# An antibody Fv against a Paenibacillus Cro/C1-type helix-turn-helix protein

The target, a Cro/C1-type HTH DNA-binding domain-containing protein from Paenibacillus, or possibly one domain of it: MLKIKIKLKEAMKSRGITQMQLKEMSGVRQAAISELCRNDRVEVNLHMLEKISDALNISDISELLQFEEDKKDSL

The starting Fv: VH: EVQLVQSGAEVKKPGESLKISCKGSGYSFDNNYVGWVRQMPGKGLEWMGMIIPNTSETRYSPSFQGQVTISADKSITTAYLQWSSLKASDTAMYYCARVGYYEGSWGLDPWGQGTLVTVSS VL: DIVMTQTPLSSPVTLGQPASISCRSSQSLRFSEDNNKLSWLQQRPGQPPRLLIYKGSNRFSGVPDRFSGSGAGTDFTLKISRVEAEDVGVYYCMQTLRNPYTFGGGTKVEIK

Co-folded model of the target and the binder:
């Protein structure tokens, strides 16, 4: 089963960017950034992702949106 | 106030290694990229790539991937451009620049003074 | 890669007269209505480049108001309303929409 994961937390970590910094750079509300970092959304605003990608200098959308394998903990 | 100071001019022979530096001051080094630009004698500007000094994450222009190494030492606010084996065609002026995000756009300011690298037998 | 094409290659101008420099991109640089990812740089003789214009039309801090940028999408213009001796140099457009960043070939402005 393929699930879509938003990799925003990882993209921010690789750049050393905090949620507050991303809010100020992108103009996206911090609450929305936090929700995206937790993958708490089933719907995403494309314009919001475009603003975030621009602020993070992302030109390959696969940095933000990936399929993840559905893994079960065997322990 | 904000400055990028590059290491001095270099005269080298083909096959030698070289590491040039770009030291930043007057701004937060951690939250900006440092970009490198080549200008061959009498030619225009060429983008080489950039680095986030805090995490060492790099982005190379395809033309320079595998040809140079971009690195940084955040403890001394310094970025580096390095060749393992210089060629005569590497003779150029090399600039560093801060790549910052201002009002929704990436921009290159300030620039270092440049480092002239001359490679000849 | 986004190809940036500048014209003219050289622009000799009489002191105090206007100069106009064109830059065309192979792809639209428009991120949003008011945000085109196009910068203009000035390189005076023997000096590093400096940022003049960002977002197509926004003057960078400390840049004289005789410099103005206009255009959108694929077609951009830098104008110098009254050329002064200190404006001699090479001007480059640069796109920052997509990596790798790319420059135009440059336009040399000189006093005739």
């Amino acid at each position: 089963m393929l699930k879509i994961k938003i990799k925003l937390k990882e993209a921010m970590k690789s750049r050393g960017i905090t949620q507050m910094q991303l809010k100020e750079m992108s103009g996206v509300r911090q609450a929305a950034i936090s929700e995206l970092c937790r993958n708490d959304r089933v719907e995403v605003n494309l314009h919001m992702l475009e603003k975030i990608s621009d602020a993070l200098n992302i030109s390959d959308i696969s940095e933000l949106l990936q399929f993840e394998e559905d893994k079960k903990d065997s322990l | 106030e904000v400055q990028l100071v590059q290491s001095g001019a270099e005269v080298k022979k083909p096959g030698e290694s070289l590491k040039i530096s770009c030291k930043g001051s007057g701004y937060s080094f951690d939250n900006n990229y440092v970009g490198w630009v080549r200008q061959m004698p009498g030619k225009g500007l060429e983008w080489m790539g950039m680095i986030i000094p805090n995490t060492s994450e790099t982005r190379y222009s395809p033309s320079f991937q595998g040809q140079v190494t971009i690195s940084a030492d955040k403890s001394i606010t310094t970025a580096y451009l390095q060749w393992s084996s210089l060629k005569a065609s590497d003779t150029a002026m090399y600039y560093c620049a801060r790549v910052g995000y201002y009002e929704g756009s990436w921009g290159l300011d300030p620039w270092g003074q440049g480092t002239l690298v001359t490679v000849s037998s | 890669d986004i190809v940036m094409t500048q014209t003219p290659l050289s622009s000799p101008v009489t002191l105090g007269q206007p100069a106009s420099i064109s830059c065309r991109s192979s792809q639209s640089l428009r991120f949003s209505e008011d945000n085109n990812k196009l910068s203009w740089l000035q390189q005076r003789p023997g000096q590093p480049p400096r940022l003049l214009i960002y977002k197509g039309s926004n003057r960078f801090s400390g840049v004289p108001d005789r410099f103005s940028g206009s255009g959108a999408g694929t077609d951009f213009t830098l104008k110098i309303s009254r050329v002064e001796a200190e404006d001699v140099g090479v001007y480059y457009c640069m796109q920052t929409l997509r990596n790798p960043y790319t420059f135009g070939g440059g336009t040399k402005v000189e006093i005739k």

The site comprised helical target residues, including S14, R15, M25, E50, D54, A55 and E63, and loop residues such as N57. Antibody residues are labelled heavy or light, and numbering is sequential along each chain. All structures and binding outcomes here were predictions, with no experimental measurements behind them. Each mutant was made from, and compared with, the best design so far, called the parent.

## The loops around target D54 and N57

Heavy G104E replaced a CDR-H3 glycine that only grazed target D54. The predicted outcome, with the parent as the point of comparison, was a loss. The glutamate also made little contact, and despite new hydrogen bonds elsewhere, heavy Y33 and light N99 let go of target N57. A carboxylate near target D54 may have been repelled.

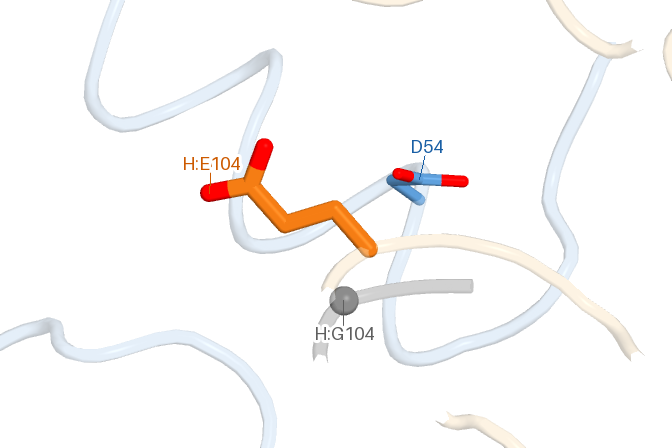
Heavy G104E beside target D54, with the old side chain in gray, the new one in orange and the target in blue. The close-ups each come from a single predicted structure, whose polar contacts are dashed; the text follows the consensus of the predictions, so the two can differ.

Heavy I52F and light Y101F altered an isoleucine resting against target R15 and a tyrosine hydrogen-bonded to target N57. With both made, modelled binding was severely compromised. The Fv could not be placed reliably. Either the extra bulk or the missing hydroxyl could have been responsible.

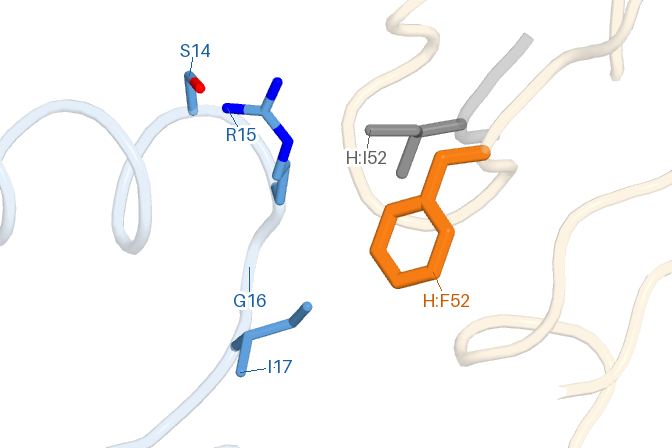
Heavy I52F with target S14, R15, G16 and I17.

Heavy W106R came with light K37F. The tryptophan had hydrogen-bonded to the backbone of target D54 and leaned on target N57, while the lysine had formed a salt bridge with target D54. The computed binding call was a loss. In a shifted pose, the arginine bonded to target S59 and the backbone of target S53 and I58, and the phenylalanine lay against target D54. These contacts apparently could not repay the lost salt bridge and heavy Y101's lost hold on target D54 and A55.

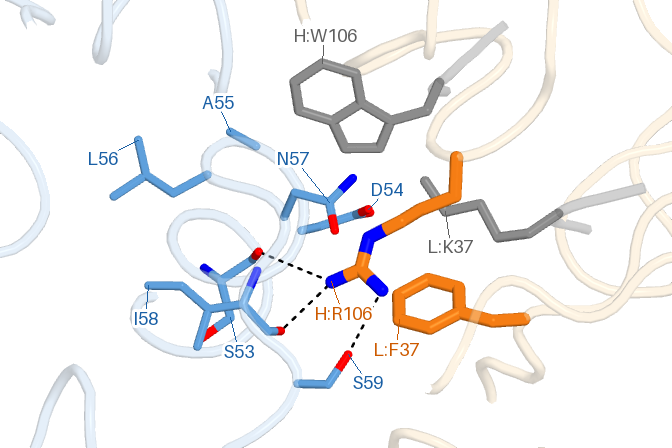
Heavy W106R and light K37F with the target stretch from S53 to S59.

Heavy T55D and light Y101S changed a threonine that touched target S14 and R15, bonding to the former's backbone, and the tyrosine bonded to target N57. Against the parent, predicted binding was far weaker. No trustworthy pose emerged. Serine was probably too short to stand in for tyrosine, though the aspartate may also have hurt.

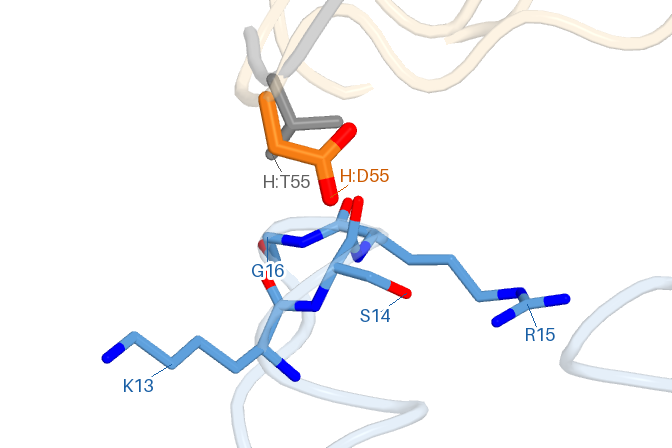
Heavy T55D, laid onto the parent's pose, with target K13 to G16.

Heavy G107T and light N99T replaced a glycine with no persistent target contact and an asparagine hydrogen-bonded to target N57. Relative to the parent, the predicted outcome was a gain. Heavy T107 still made no lasting contact, and light T99 only brushed target N57 and S59, so the contacts did not explain the result. Both mutations were carried forward in the new parent.

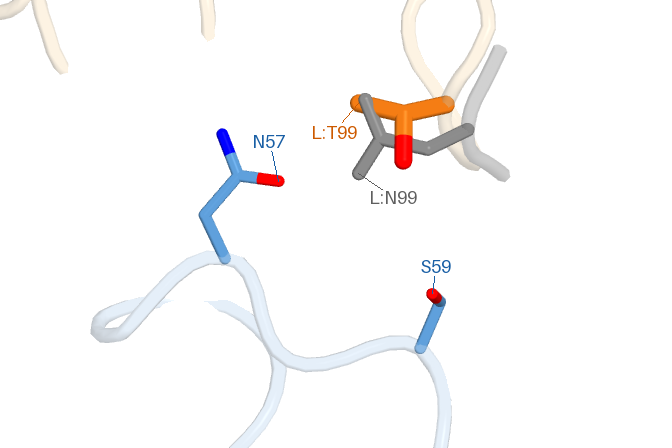
Light N99T with target N57 and S59.

Light F31K and light K37N changed the CDR-L1 ring lying against target E50 and D54 and the lysine paired with target D54. Together they were expected to compromise binding badly. Light K31 formed its own salt bridge to target D54, while light N37 made no stable contact. Relocating the charge seemed a poor substitute for having both the ring and the original lysine.

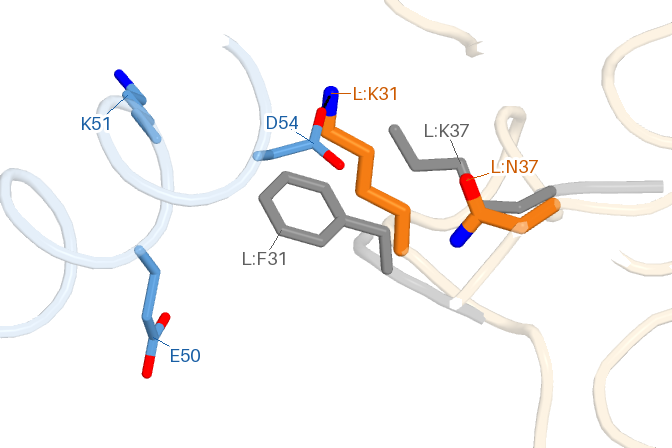
Light F31K and light K37N with target E50, K51 and D54.

## The CDR-H3 aromatics and the CDR-H2 flank

Heavy Y101K was combined with heavy W106L. The tyrosine had covered target M25, D54 and A55 and hydrogen-bonded to that aspartate, and the tryptophan had engaged target N57 and the backbone of target D54. The computed call was a large loss. The complex had no dependable pose, perhaps because two large rings and their hydrogen bonds went at once.

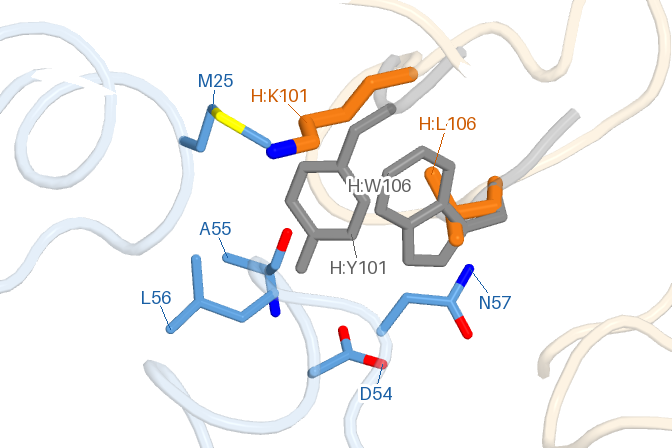
Heavy Y101K and heavy W106L, laid onto the parent's pose, with target M25 and D54 to N57.

Heavy I52P and light Y101H again changed the isoleucine against target R15 and the tyrosine bonded to target N57. This mutant was predicted to be far weaker than the parent. Both new residues scarcely reached their partners, and heavy Y33 left target N57, although heavy N54 picked up target G16. Proline may have distorted CDR-H2, and histidine may have been too short.

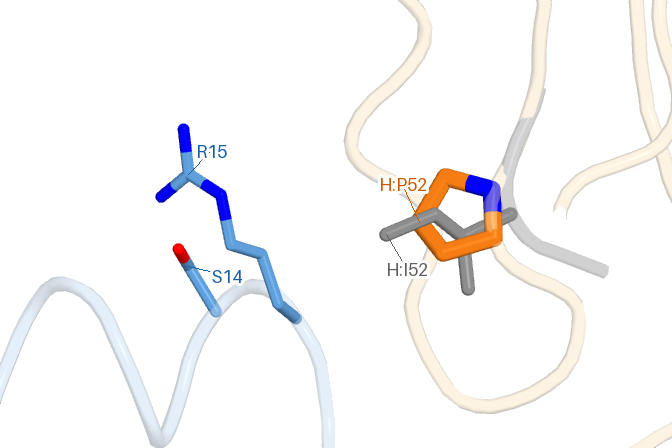
Heavy I52P with target S14 and R15.

Heavy R59E reversed the charge of an arginine that sat near the like-charged target R15 and, in this parent, lay against target N57, bonding to its backbone and side chain. The modelled outcome against the parent was a loss. The glutamate found no steady partner, and heavy I52 came off target R15. The hold on target N57 probably mattered more than relief from repulsion.

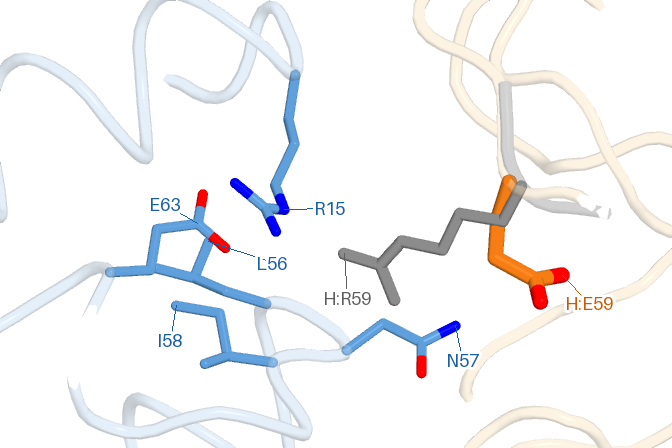
Heavy R59E with target R15, N57 and E63.

Heavy Y101K, now alone, replaced the tyrosine over target M25, D54 and A55. With this change, predicted binding was greatly compromised. The lysine nevertheless formed a salt bridge with target D54, bonded to the backbone of target M25 and touched target A55. The patch seemed to need a broad ring more than a complementary charge.

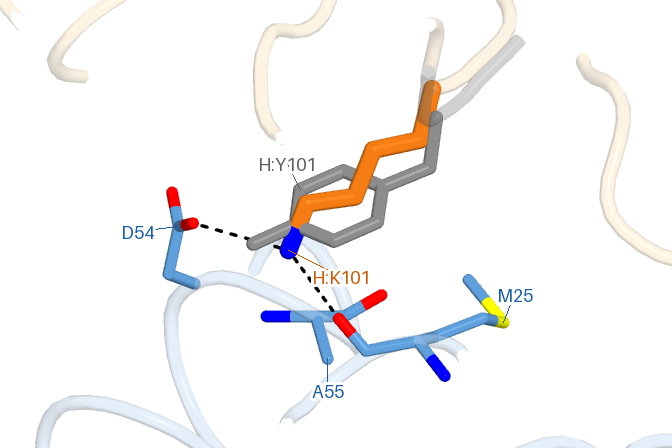
Heavy Y101K with target M25, D54 and A55.

Heavy Y101N put a small amide in place of the same ring and its hydrogen bond to target D54. The predicted call was a large loss. No pose could be assigned with confidence. Asparagine can form hydrogen bonds, but presumably lacked the reach and packing surface.

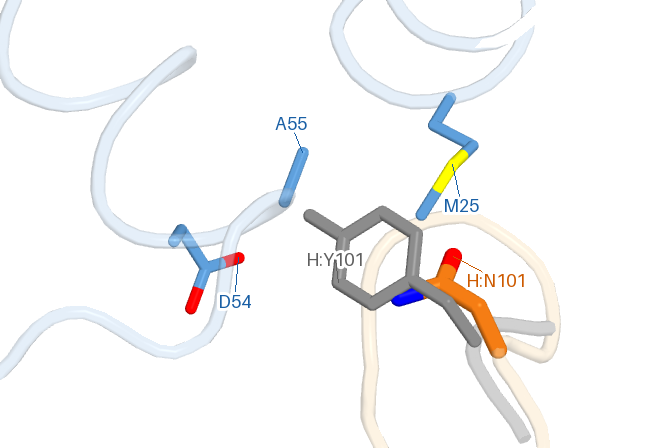
Heavy Y101N, laid onto the parent's pose, with target M25, D54 and A55.

Heavy I52D and heavy R59I replaced the CDR-H2 residues contacting target R15 and N57, respectively. Compared with the parent, computed binding was far weaker. The placement of the Fv was uncertain. Any attraction between the aspartate and target R15 apparently failed to offset the removal of isoleucine's packing and arginine's hydrogen bonds.

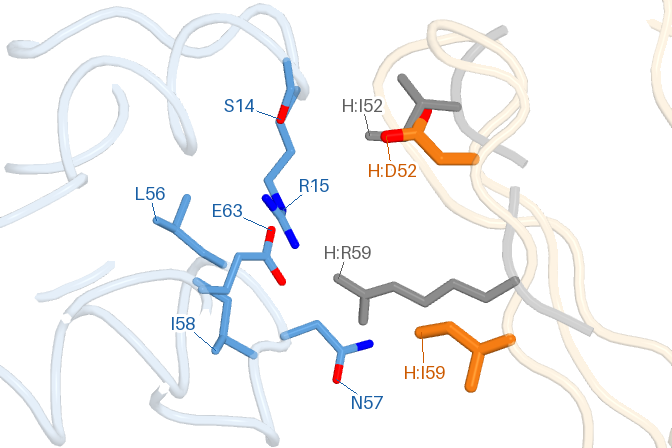
Heavy R59I and heavy I52D with target S14, R15, N57 and E63.

Heavy Y33T and heavy W106S exchanged two aromatics resting on target N57 for small hydroxyl-bearing residues. The predicted outcome relative to the parent was a large loss. There was no reliable pose to inspect, but short side chains would plausibly have left target N57 poorly enclosed.

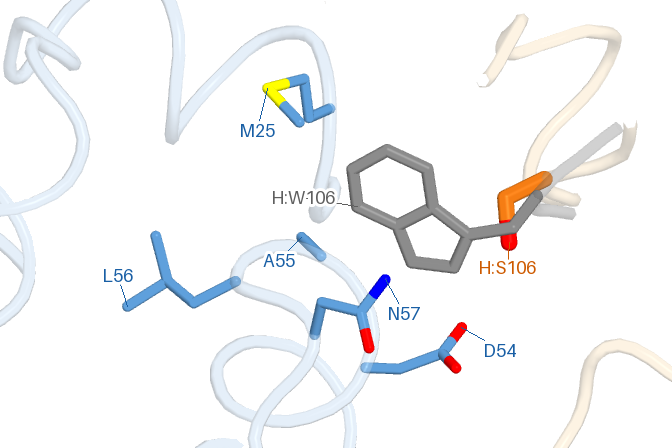
Heavy W106S, laid onto the parent's pose, with target M25 and D54 to N57.

Heavy Y101A put a methyl group where the tyrosine had spanned target M25, D54 and A55. This was expected to compromise binding severely. The alanine touched only target M25, and the pose shifted, bringing heavy N31 and heavy Y33 onto target R15 while heavy T55 left target S14. The ring probably helped to set the position of the whole Fv.

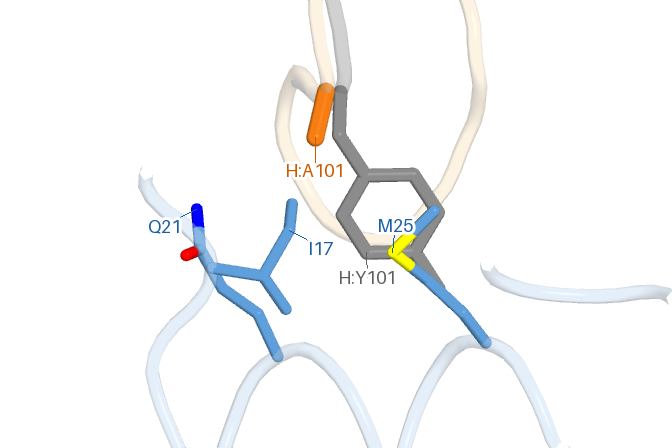
Heavy Y101A, with the parent laid onto the new pose, beside target I17, Q21 and M25.

## The contacts at target S14, R15 and N57

Heavy N31D and heavy E57R changed an asparagine lying against target I17 and M25 and a glutamate close to the like-charged target E63. The computed call was essentially no change, and the parent was kept. The arginine formed a salt bridge with target E63, lay along target S14 and R15, and bonded to the serine. The aspartate bonded to target Q21 in place of the old packing, and heavy Y33 left target N57. Those lost contacts, or the new positive charge beside target R15, may have cancelled any benefit.

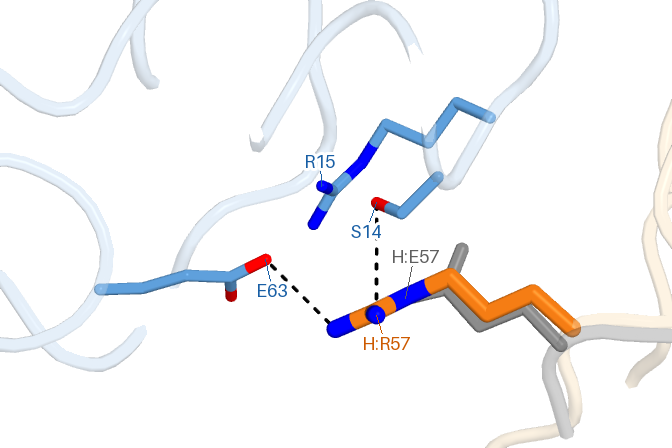
Heavy E57R with target S14, R15 and E63.

Light Y101Q changed only the CDR-L3 tyrosine bonded to target N57. Against the parent, predicted binding was far weaker. The glutamine hardly reached target N57, and heavy Y33 lost its contact there too. The rigid ring probably both positioned the hydroxyl and supported neighbouring side chains.

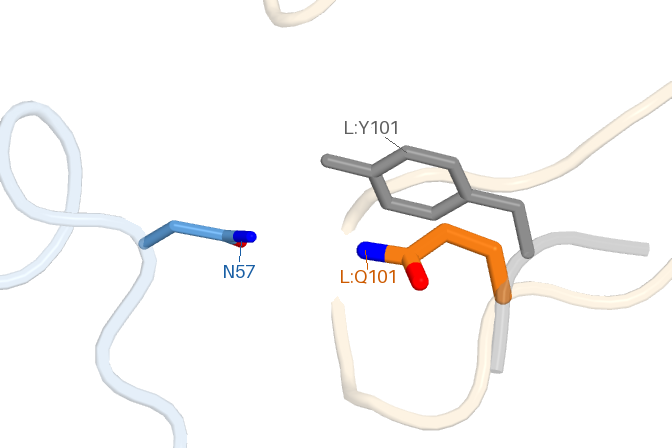
Light Y101Q with target N57.

Heavy E57F put an uncharged ring in place of the glutamate near target E63. The predicted outcome, compared with the parent, was a gain, and the mutation was kept. The phenylalanine settled against target S14 and R15. It likely removed a repulsion and added packing without placing a positive charge beside target R15, as arginine had.

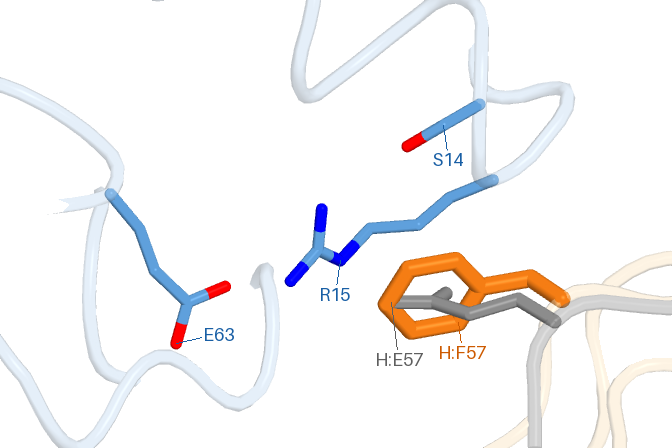
Heavy E57F with target S14, R15 and E63.

## The whole interface

The best design carried heavy E57F, heavy G107T and light N99T: VH: EVQLVQSGAEVKKPGESLKISCKGSGYSFDNNYVGWVRQMPGKGLEWMGMIIPNTSFTRYSPSFQGQVTISADKSITTAYLQWSSLKASDTAMYYCARVGYYEGSWTLDPWGQGTLVTVSS VL: DIVMTQTPLSSPVTLGQPASISCRSSQSLRFSEDNNKLSWLQQRPGQPPRLLIYKGSNRFSGVPDRFSGSGAGTDFTLKISRVEAEDVGVYYCMQTLRTPYTFGGGTKVEIK

It was predicted to bind far better than the starting Fv, with a confidently modelled interface. In that model, heavy R59 formed a salt bridge with target E63, and heavy W106 also reached target M25. Target S59 touched light R98 and hydrogen-bonded to the backbone of light T99.

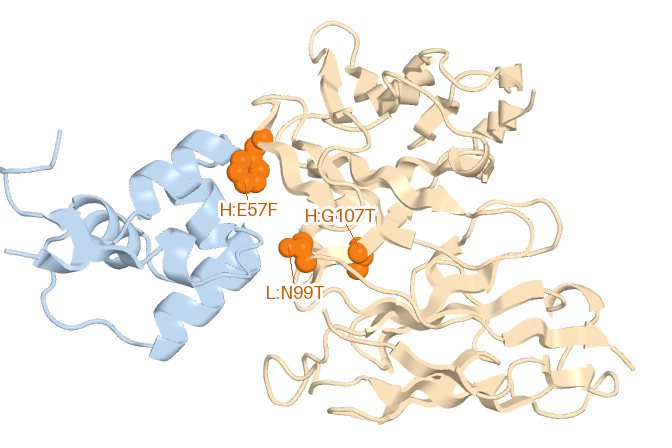
The final complex, with the target in pale blue, the Fv in pale orange and side chains that differ from the start as orange spheres.

The predictions favored a binder that surrounded target D54 and N57 with aromatic rings and hydrogen-bond donors. Single mutations made the clearest case for tyrosine at heavy 101 and light 101, and for arginine over glutamate at heavy 59. Paired mutations suggested, less directly, keeping the rings of heavy Y33, heavy W106 and light F31, the charge of light K37, and the compact, branched side chains of heavy I52 and heavy T55. Beside target S14 and R15, an uncharged ring was favored at heavy 57, while the threonines at heavy 107 and light 99 were supported only as a pair. The predictions argued against acidic residues at heavy 59 or heavy 104, and against trading the central aromatics for small or flexible side chains, even ones that offered a new salt bridge.